# Reading a nanobody interface with a HIT domain protein

The target is a HIT domain-containing protein from Planctomycetota: MQYIDQIREDECFLCDAIGAESSQDAQNLVLWRTPYCFAICNRFPYTNGHLLIAPIEHKAELSDLTREELLGLFDAVCKMQLLLKSVMNPDGFNIGLNFGRAAGAGLLEHLHIHIVPRWEGDTNFMPVIGDAKVIPESLSALYRRLRQALEKDTGRG

The starting binder is a nanobody: EVQLVESGGGLVQPGGSLTLSCAASGFTVRTSAGAWYRQAPGKKRELVAGILIAGYTTYMDSVKGRFTISRDNAKNSVYLQMNSLRAEDTAVYYCAADPRGQESEYDYWGQGTLVTVSS

Predicted starting complex, target first:
């Protein structure tokens, strides 16, 4: 398990990833960009296909979001959920945010929405595997599959 | 290649109805924001109705209750049902789409279909 306790604004991996040139999106796992938000593959997934969706601006509270950011974030959630359905056929999803240390957010002050695809029995997978968690697909392979499907959907062939 | 093709325009009497269709190819309508714009002679192009990926719809005030935007994912199409038409609804109607799902900028546009409301 990864523990993310304290991430300051000047050390924000979300800001670093979105602020980089778009030519580096594959290296940074930035899956999709809009004027207000972006989607990125989580380097520490609960399950295969675990995505994060965040505003481009470094904002910590939901009340800091503009109307455009709020609508854009949840449209992006819908788009990414449909993408994951078409590519991976999960049994369901957990979608949510963590705020504060009790919720496991640490001090990362760049809010983000988790999209976690779920399959029946995936919660029990780790105890059965013994000493190591098995991730069936590399992050780079997942990223390429999702990018290819997204490009087909958006007309960017 | 990306295309949006409008159809269903024509001449209609005040109080009548029309359904505009917008057939999309080269991208997926279900995962895009859609919109209908219109431009009357001598006027600026204006947003008539929009639909987000999440299904939230918006309408200009003068068409609320009379027009309905919708999409059909199986036909990869966006529609505008226009009821209780008035002379001021006369315009060229354009279909637009934004694959990013934001209402701020539409990347794809059709060529337009003319709607004329007159007796």
């Amino acid at each position: 398990m990864q523990y993310i306790d304290q991430i300051r604004e000047d050390e924000c991996f979300l800001c670093d990833a979105i602020g980089a040139e778009s030519s580096q999106d594959a290296q940074n796992l930035v899956l999709w960009r809009t004027p207000y938000c972006f989607a990125i593959c989580n380097r520490f997934p609960y399950t295969n296909g675990h995505l994060l969706i965040a505003p481009i601006e470094h904002k910590a509270e939901l009340s800091d979001l503009t109307r455009e950011e709020l609508l854009g974030l949840f449209d992006a959630v819908c788009k990414m959920q449909l993408l994951l359905k078409s590519v991976m056929n999960p049994d369901g999803f957990n979608i949510g945010l963590n705020f504060g240390r009790a919720a496991g957010a640490g001090l990362l002050e760049h809010l983000h929405i988790h999209i976690v695809p779920r399959w029946e029995g995936d919660t029990n997978f780790m105890p059965v595997i013994g000493d190591a968690k098995v991730i069936p697909e590399s992050l780079s392979a997942l990223y390429r599959r999702l990018r290819q499907a997204l490009e087909k959907d958006t007309g960017r062939g | 290649e990306v295309q949006l093709v409008e159809s269903g325009g024509g001449l209609v009497q005040p109080g009548g109805s029309l359904t505009l269709s917008c057939a999309a190819s080269g991208f997926t309508v279900r995962t895009s924001a859609g919109a209908w714009y219109r431009q009357a002679p001598g006027k600026k192009r204006e947003l008539v109705a929009g639909i987000l990926i999440a299904g939230y719809t918006t309408y200009m005030d003068s068409v609320k209750g009379r027009f309905t935007i919708s999409r059909d994912n199986a036909k990869n199409s966006v529609y505008l049902q226009m009821n209780s038409l008035r002379a001021e609804d006369t315009a060229v109607y354009y279909c637009a789409a934004d694959p990013r799902g934001q209402e701020s900028e539409y990347d794809y546009w059709g060529q337009g279909t003319l709607v004329t409301v007159s007796s």

Residues are numbered sequentially along each chain, without an antibody scheme. All structures and effects on binding come from computation, and none from experiment.

The site centres on a target helix bearing Leu71, Asp75, Cys78, Lys79 and Leu82, flanked by Trp32 through Tyr36 and by Asp153 through Arg156. The nanobody's CDR1 loop meets Lys79, Leu82 and Asp153, CDR2 gathers around Asp75, and CDR3 reaches both flanks. Each round makes replacements in the parent, the best design so far.

## Round 1: G101L

Q: What happens when Gly101 in CDR3 becomes leucine?

A: G101L ranks far better and becomes the parent. Glycine only grazes the target's Asp75, whereas leucine rests against both Asp75 and Trp32, probably filling empty space beside the aromatic ring. Hydrogen bonds also appear from the binder's Thr31, Arg100 and Gln102 to the target's Asp153, Trp32 and Arg33, respectively.

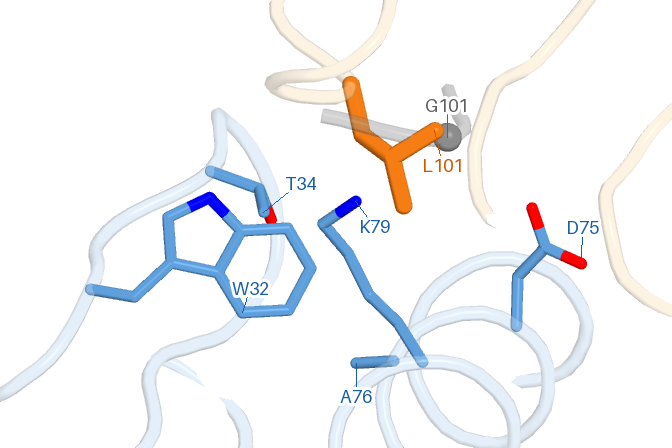
G101L, with the old residue in gray, the new one in orange, and target residues including Trp32, Asp75 and Lys79 in blue. The close-ups each come from a single predicted structure, whose polar contacts are dashed; the description keeps to bonds found in a majority of the models.

## Round 2: S104D

Q: How does a negative charge at CDR3 position 104 fare?

A: S104D ranks about the same, and the parent stays. Neither serine nor aspartate keeps a contact with the target, which may explain the indifference.

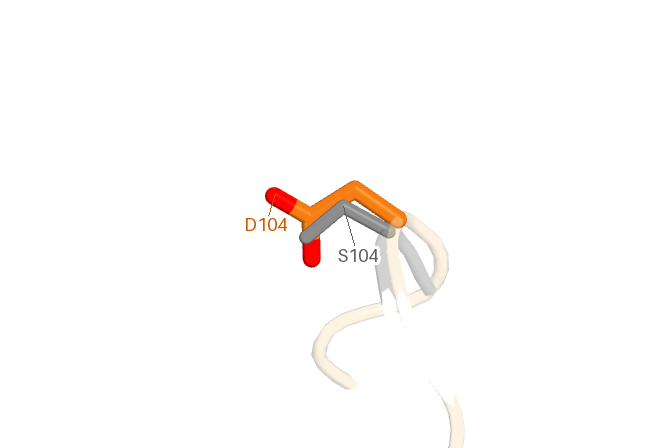
S104D, with no target residue near enough to draw.

## Round 3: L52N and E103W

Q: What about asparagine at 52 in CDR2 with tryptophan at 103 in CDR3?

A: The pair ranks worse and is dropped. Asn52 adds a hydrogen bond to the target's Asp75, and Trp103 reaches beyond Tyr36 to Glu68, Leu71 and Gly72. However, the backbones of the binder's Ile53 and Ala54 lose their hydrogen bonds to Asp75. That loss may outweigh the new contacts, though either replacement could cause it.

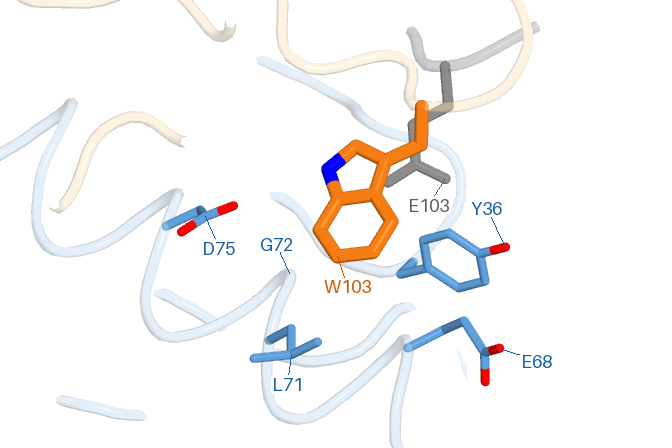
E103W beside the target's Tyr36, Glu68, Leu71, Gly72 and Asp75.

## Round 4: R100Y and Y108W

Q: What do tyrosine at 100 and tryptophan at 108 do to CDR3?

A: Together they are strongly disfavored by the calculation. In the parent, Arg100 hydrogen-bonds through its backbone to the target's Trp32 and lies against Thr154 and Arg156, while Tyr108 bonds to the backbone of Thr154 and Gly155. The new rings may fit poorly here, but the variant cannot be placed reliably, so its contacts are unknown.

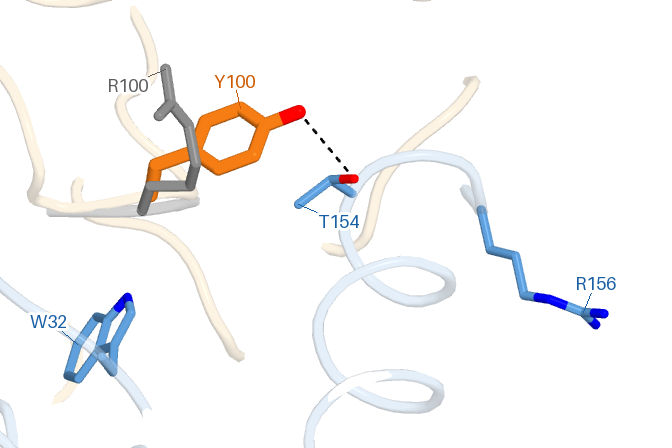
R100Y with the target's Trp32, Thr154 and Arg156.

## Round 5: L101N and Y108S

Q: How does CDR3 respond to small polar residues at 101 and 108?

A: This variant ranks far worse, and its position on the target is uncertain. It gives up the leucine that covers the target's Trp32, and serine is probably too short to reach Thr154 and Gly155 as tyrosine does. Either loss could matter.

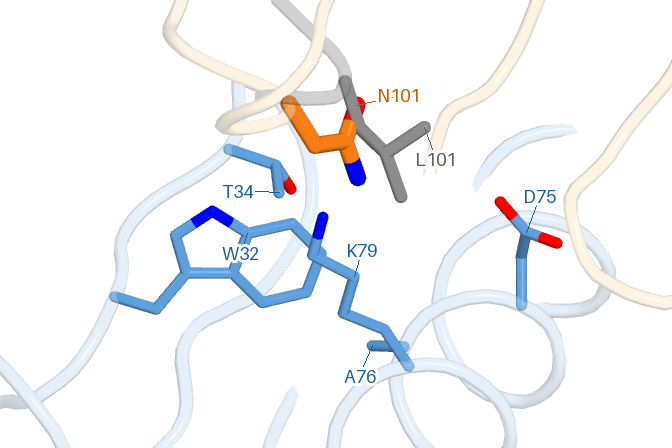
L101N among the target's Trp32, Thr34, Asp75 and Lys79.

## Round 6: R30G and Q102L

Q: What follows from glycine at 30 in CDR1 and leucine at 102 in CDR3?

A: The combination is predicted to be very damaging. It removes the arginine side chain that leans on the target's Leu82 and the glutamine amide that bonds to the backbone of Arg33. Glycine might also loosen CDR1, but there is no dependable model of the complex to check.

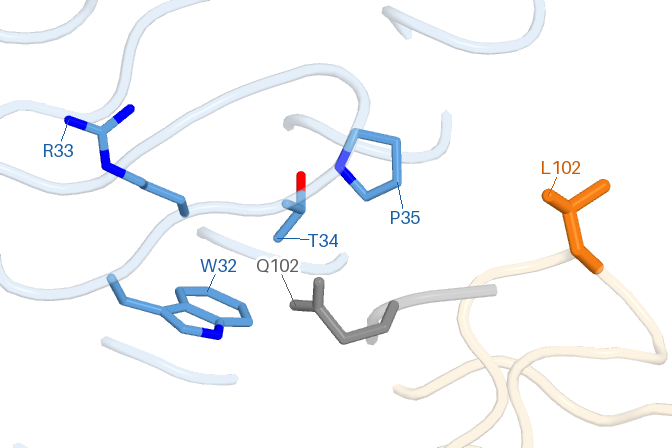
Q102L laid onto the parent's pose, near the target's Trp32, Arg33, Thr34 and Pro35.

## Round 7: Y56L and R100G

Q: What if Tyr56 in CDR2 becomes leucine and Arg100 becomes glycine?

A: The design ranks far worse, with no clear binding arrangement. The parent's Tyr56 hydrogen-bonds to the target's Arg67 and touches Leu71, and a leucine side chain cannot make that bond. Gly100 has nothing to lay against Thr154 and may make CDR3 too flexible.

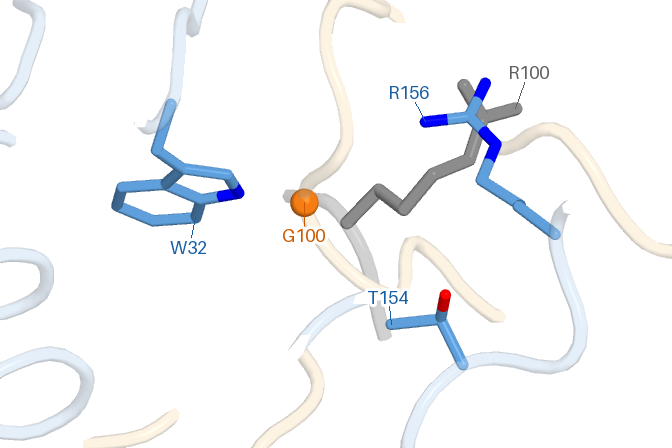
R100G beside the target's Trp32, Thr154 and Arg156.

## Round 8: R100Q and L101D

Q: How do glutamine and aspartate fare at 100 and 101?

A: The calculation strongly disfavors them and yields no trustworthy placement. In the parent's geometry, Asp101 would put a negative charge beside the target's Asp75 and remove nonpolar cover from Trp32. That is a plausible cause, although losing Arg100 may contribute.

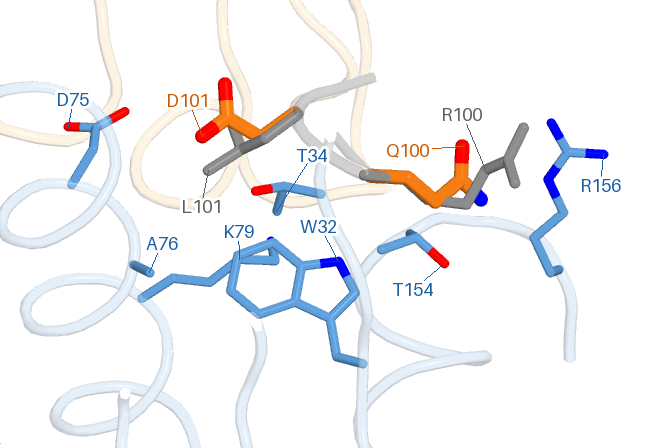
R100Q and L101D laid onto the parent's pose, with target residues including Trp32, Asp75, Thr154 and Arg156.

## Round 9: G34M and I53V

Q: What comes of methionine at 34 in CDR1 and valine at 53 in CDR2?

A: The pair ranks better and is carried forward. Valine keeps isoleucine's backbone bond to the target's Asp75 and its packing with Asp75, Cys78 and Lys79, while the binder's Leu101 now also reaches Lys79. Position 34 has no lasting target contact before or after. Methionine might support the loops from within, but the contacts do not show which replacement helps.

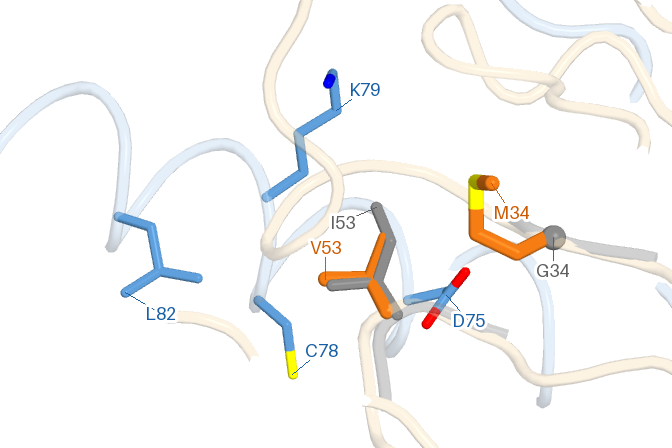
I53V and G34M, with the target's Asp75, Cys78, Lys79 and Leu82.

## Round 10: L52M and L101F

Q: What happens when Leu52 becomes methionine and Leu101 becomes phenylalanine?

A: The result ranks far worse. Met52 still touches the target's Asp75, and Phe101 adds Thr34 to leucine's partners. Elsewhere, the binder's Val53 loses its packing against Asp75, and framework Val2 parts from the target's Gly155. The larger ring may nudge the binder out of position, though methionine could share the blame.

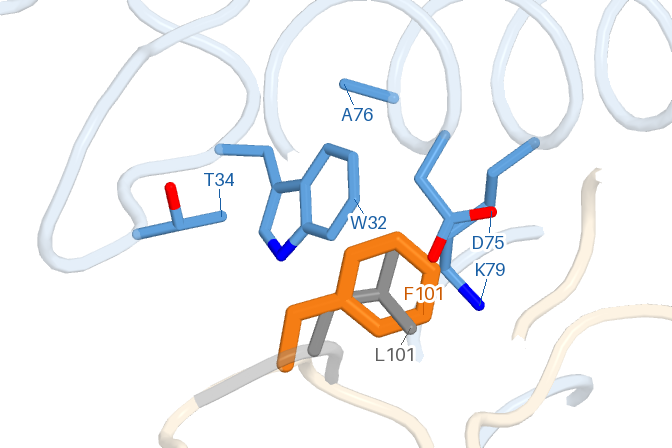
L101F among the target's Trp32, Thr34, Asp75 and Lys79.

## Round 11: T28H and A54Y

Q: What is the effect of rings at 28 in CDR1 and 54 in CDR2?

A: These replacements are predicted to be highly damaging, and no reliable complex emerges. The parent's Thr28 bonds to the target's Asp153 through both backbone and side chain, and the backbone of Ala54 bonds to Asp75. Extra bulk at either position could disrupt these close approaches.

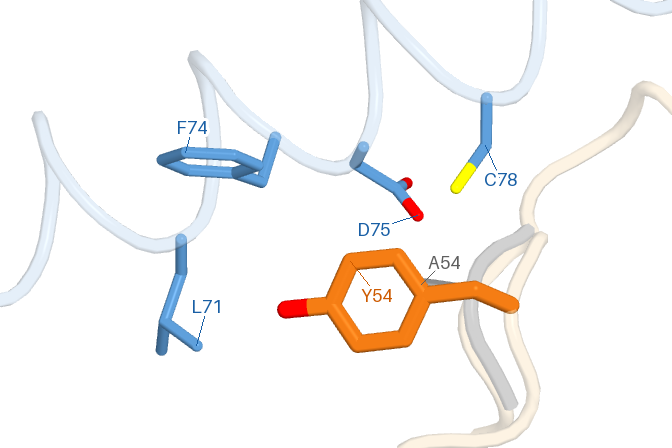
A54Y laid onto the parent's pose, beside the target's Leu71, Phe74, Asp75 and Cys78.

## Round 12: V53I and R100G

Q: What if isoleucine returns to 53 while Arg100 becomes glycine?

A: This ranks far worse and leaves the binding geometry unresolved. In earlier parents, isoleucine touches the same target residues as valine, so suspicion falls mainly on R100G. It removes the side chain resting on the target's Thr154 and also features in round 7, though it is never tested alone.

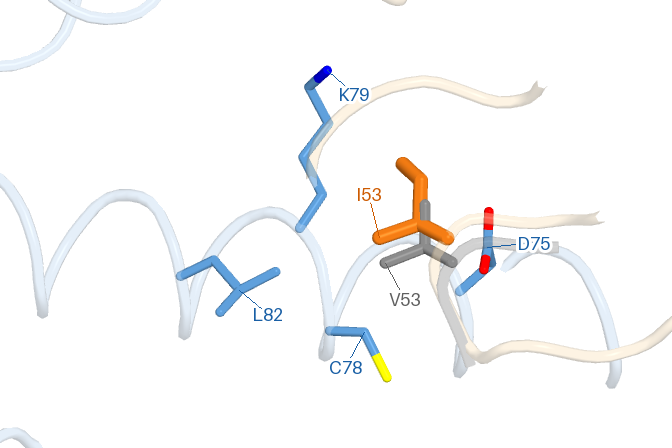
V53I against the target's Asp75, Cys78, Lys79 and Leu82.

## Round 13: T58E and E103R

Q: How do glutamate at 58 in CDR2 and arginine at 103 in CDR3 fare?

A: They are predicted to be advantageous, and both join the parent. Unlike threonine, Glu58 brushes the target's Arg67 and Leu71, while Arg103 lies against Tyr36 as glutamate does. These small contact changes explain little. Charge matching may help, with Glu58 near the target's Arg67 and Arg103 near its Glu68, but neither forms a steady salt bridge.

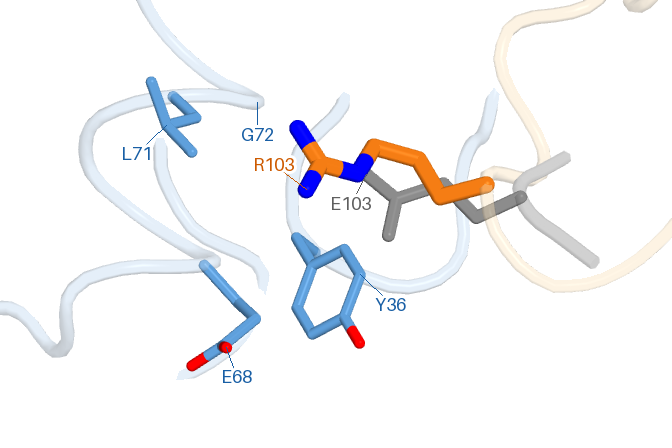
E103R with the target's Tyr36, Glu68, Leu71 and Gly72.

## Round 14: Q102L

Q: What does leucine at 102 do by itself?

A: Q102L is predicted to be tolerated, with about the same rank, and is not kept. In this parent, glutamine only skims the target's Arg33, Thr34 and Pro35, and leucine skims Pro35. This points toward R30G as the problem in round 6, although that parent differs and its Gln102 makes a hydrogen bond.

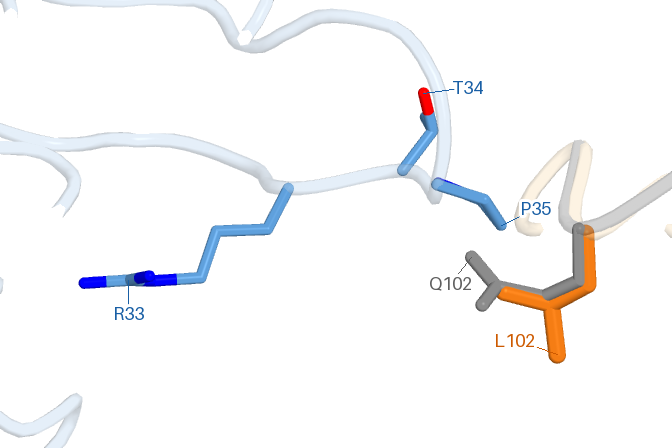
Q102L near the target's Arg33, Thr34 and Pro35.

## Round 15: A54S

Q: What does adding a hydroxyl at CDR2 position 54 change?

A: A54S ranks about level with the parent, which stays. Serine keeps the backbone bond to the target's Asp75 and adds a side-chain bond to it. The gain may be offset by the cost of taking polar groups out of water.

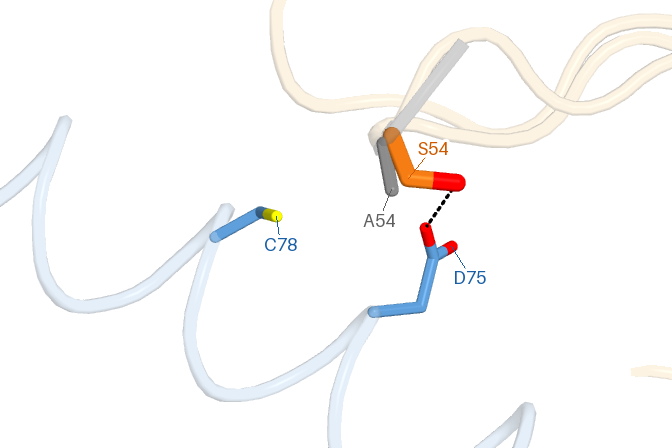
A54S beside the target's Asp75 and Cys78.

## The final design

The best design comes from round 13. It carries G34M, I53V, T58E, G101L and E103R, ranks far better than the start, and has a confidently predicted interface.

Its sequence is: EVQLVESGGGLVQPGGSLTLSCAASGFTVRTSAMAWYRQAPGKKRELVAGILVAGYTEYMDSVKGRFTISRDNAKNSVYLQMNSLRAEDTAVYYCAADPRLQRSEYDYWGQGTLVTVSS

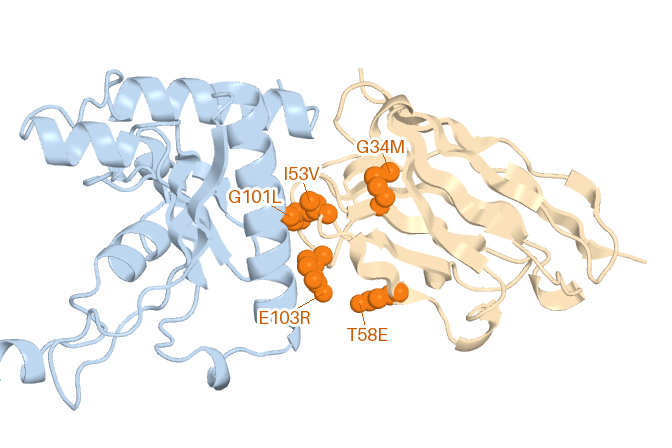
The final complex, with the target in pale blue, the binder in pale orange and side chains that differ from the start as orange spheres.

## What this target wants from a binder

The predictions most clearly favor a medium-sized nonpolar side chain at binder position 101, where leucine meets the target's Trp32, Asp75 and Lys79. Glycine ranks far worse there, as do paired replacements that include asparagine, aspartate or phenylalanine.

They also favor a CDR2 whose backbone can bond to the target's Asp75, with leucine at 52, a branched nonpolar residue such as valine at 53, and a small alanine or serine at 54. In CDR1, the hydroxyls of Thr28 and Thr31 engage the target's Asp153, and the long Arg30 side chain covers Leu82. In CDR3, Arg100 and Tyr108 hold the target's tail around Thr154, while Asp107 forms a salt bridge with its Arg156. At the rim, Glu58 and Arg103 are favored as a pair, and positions 102 and 104 tolerate the single replacements tried.

The calculations argue against stripping side chains from binder positions 30 or 100, replacing Tyr108, or crowding 28, 54 or 101, although these warnings all rest on paired replacements. Above all, they disfavor designs that gain new contacts while loosening CDR2's hold on the target's Asp75.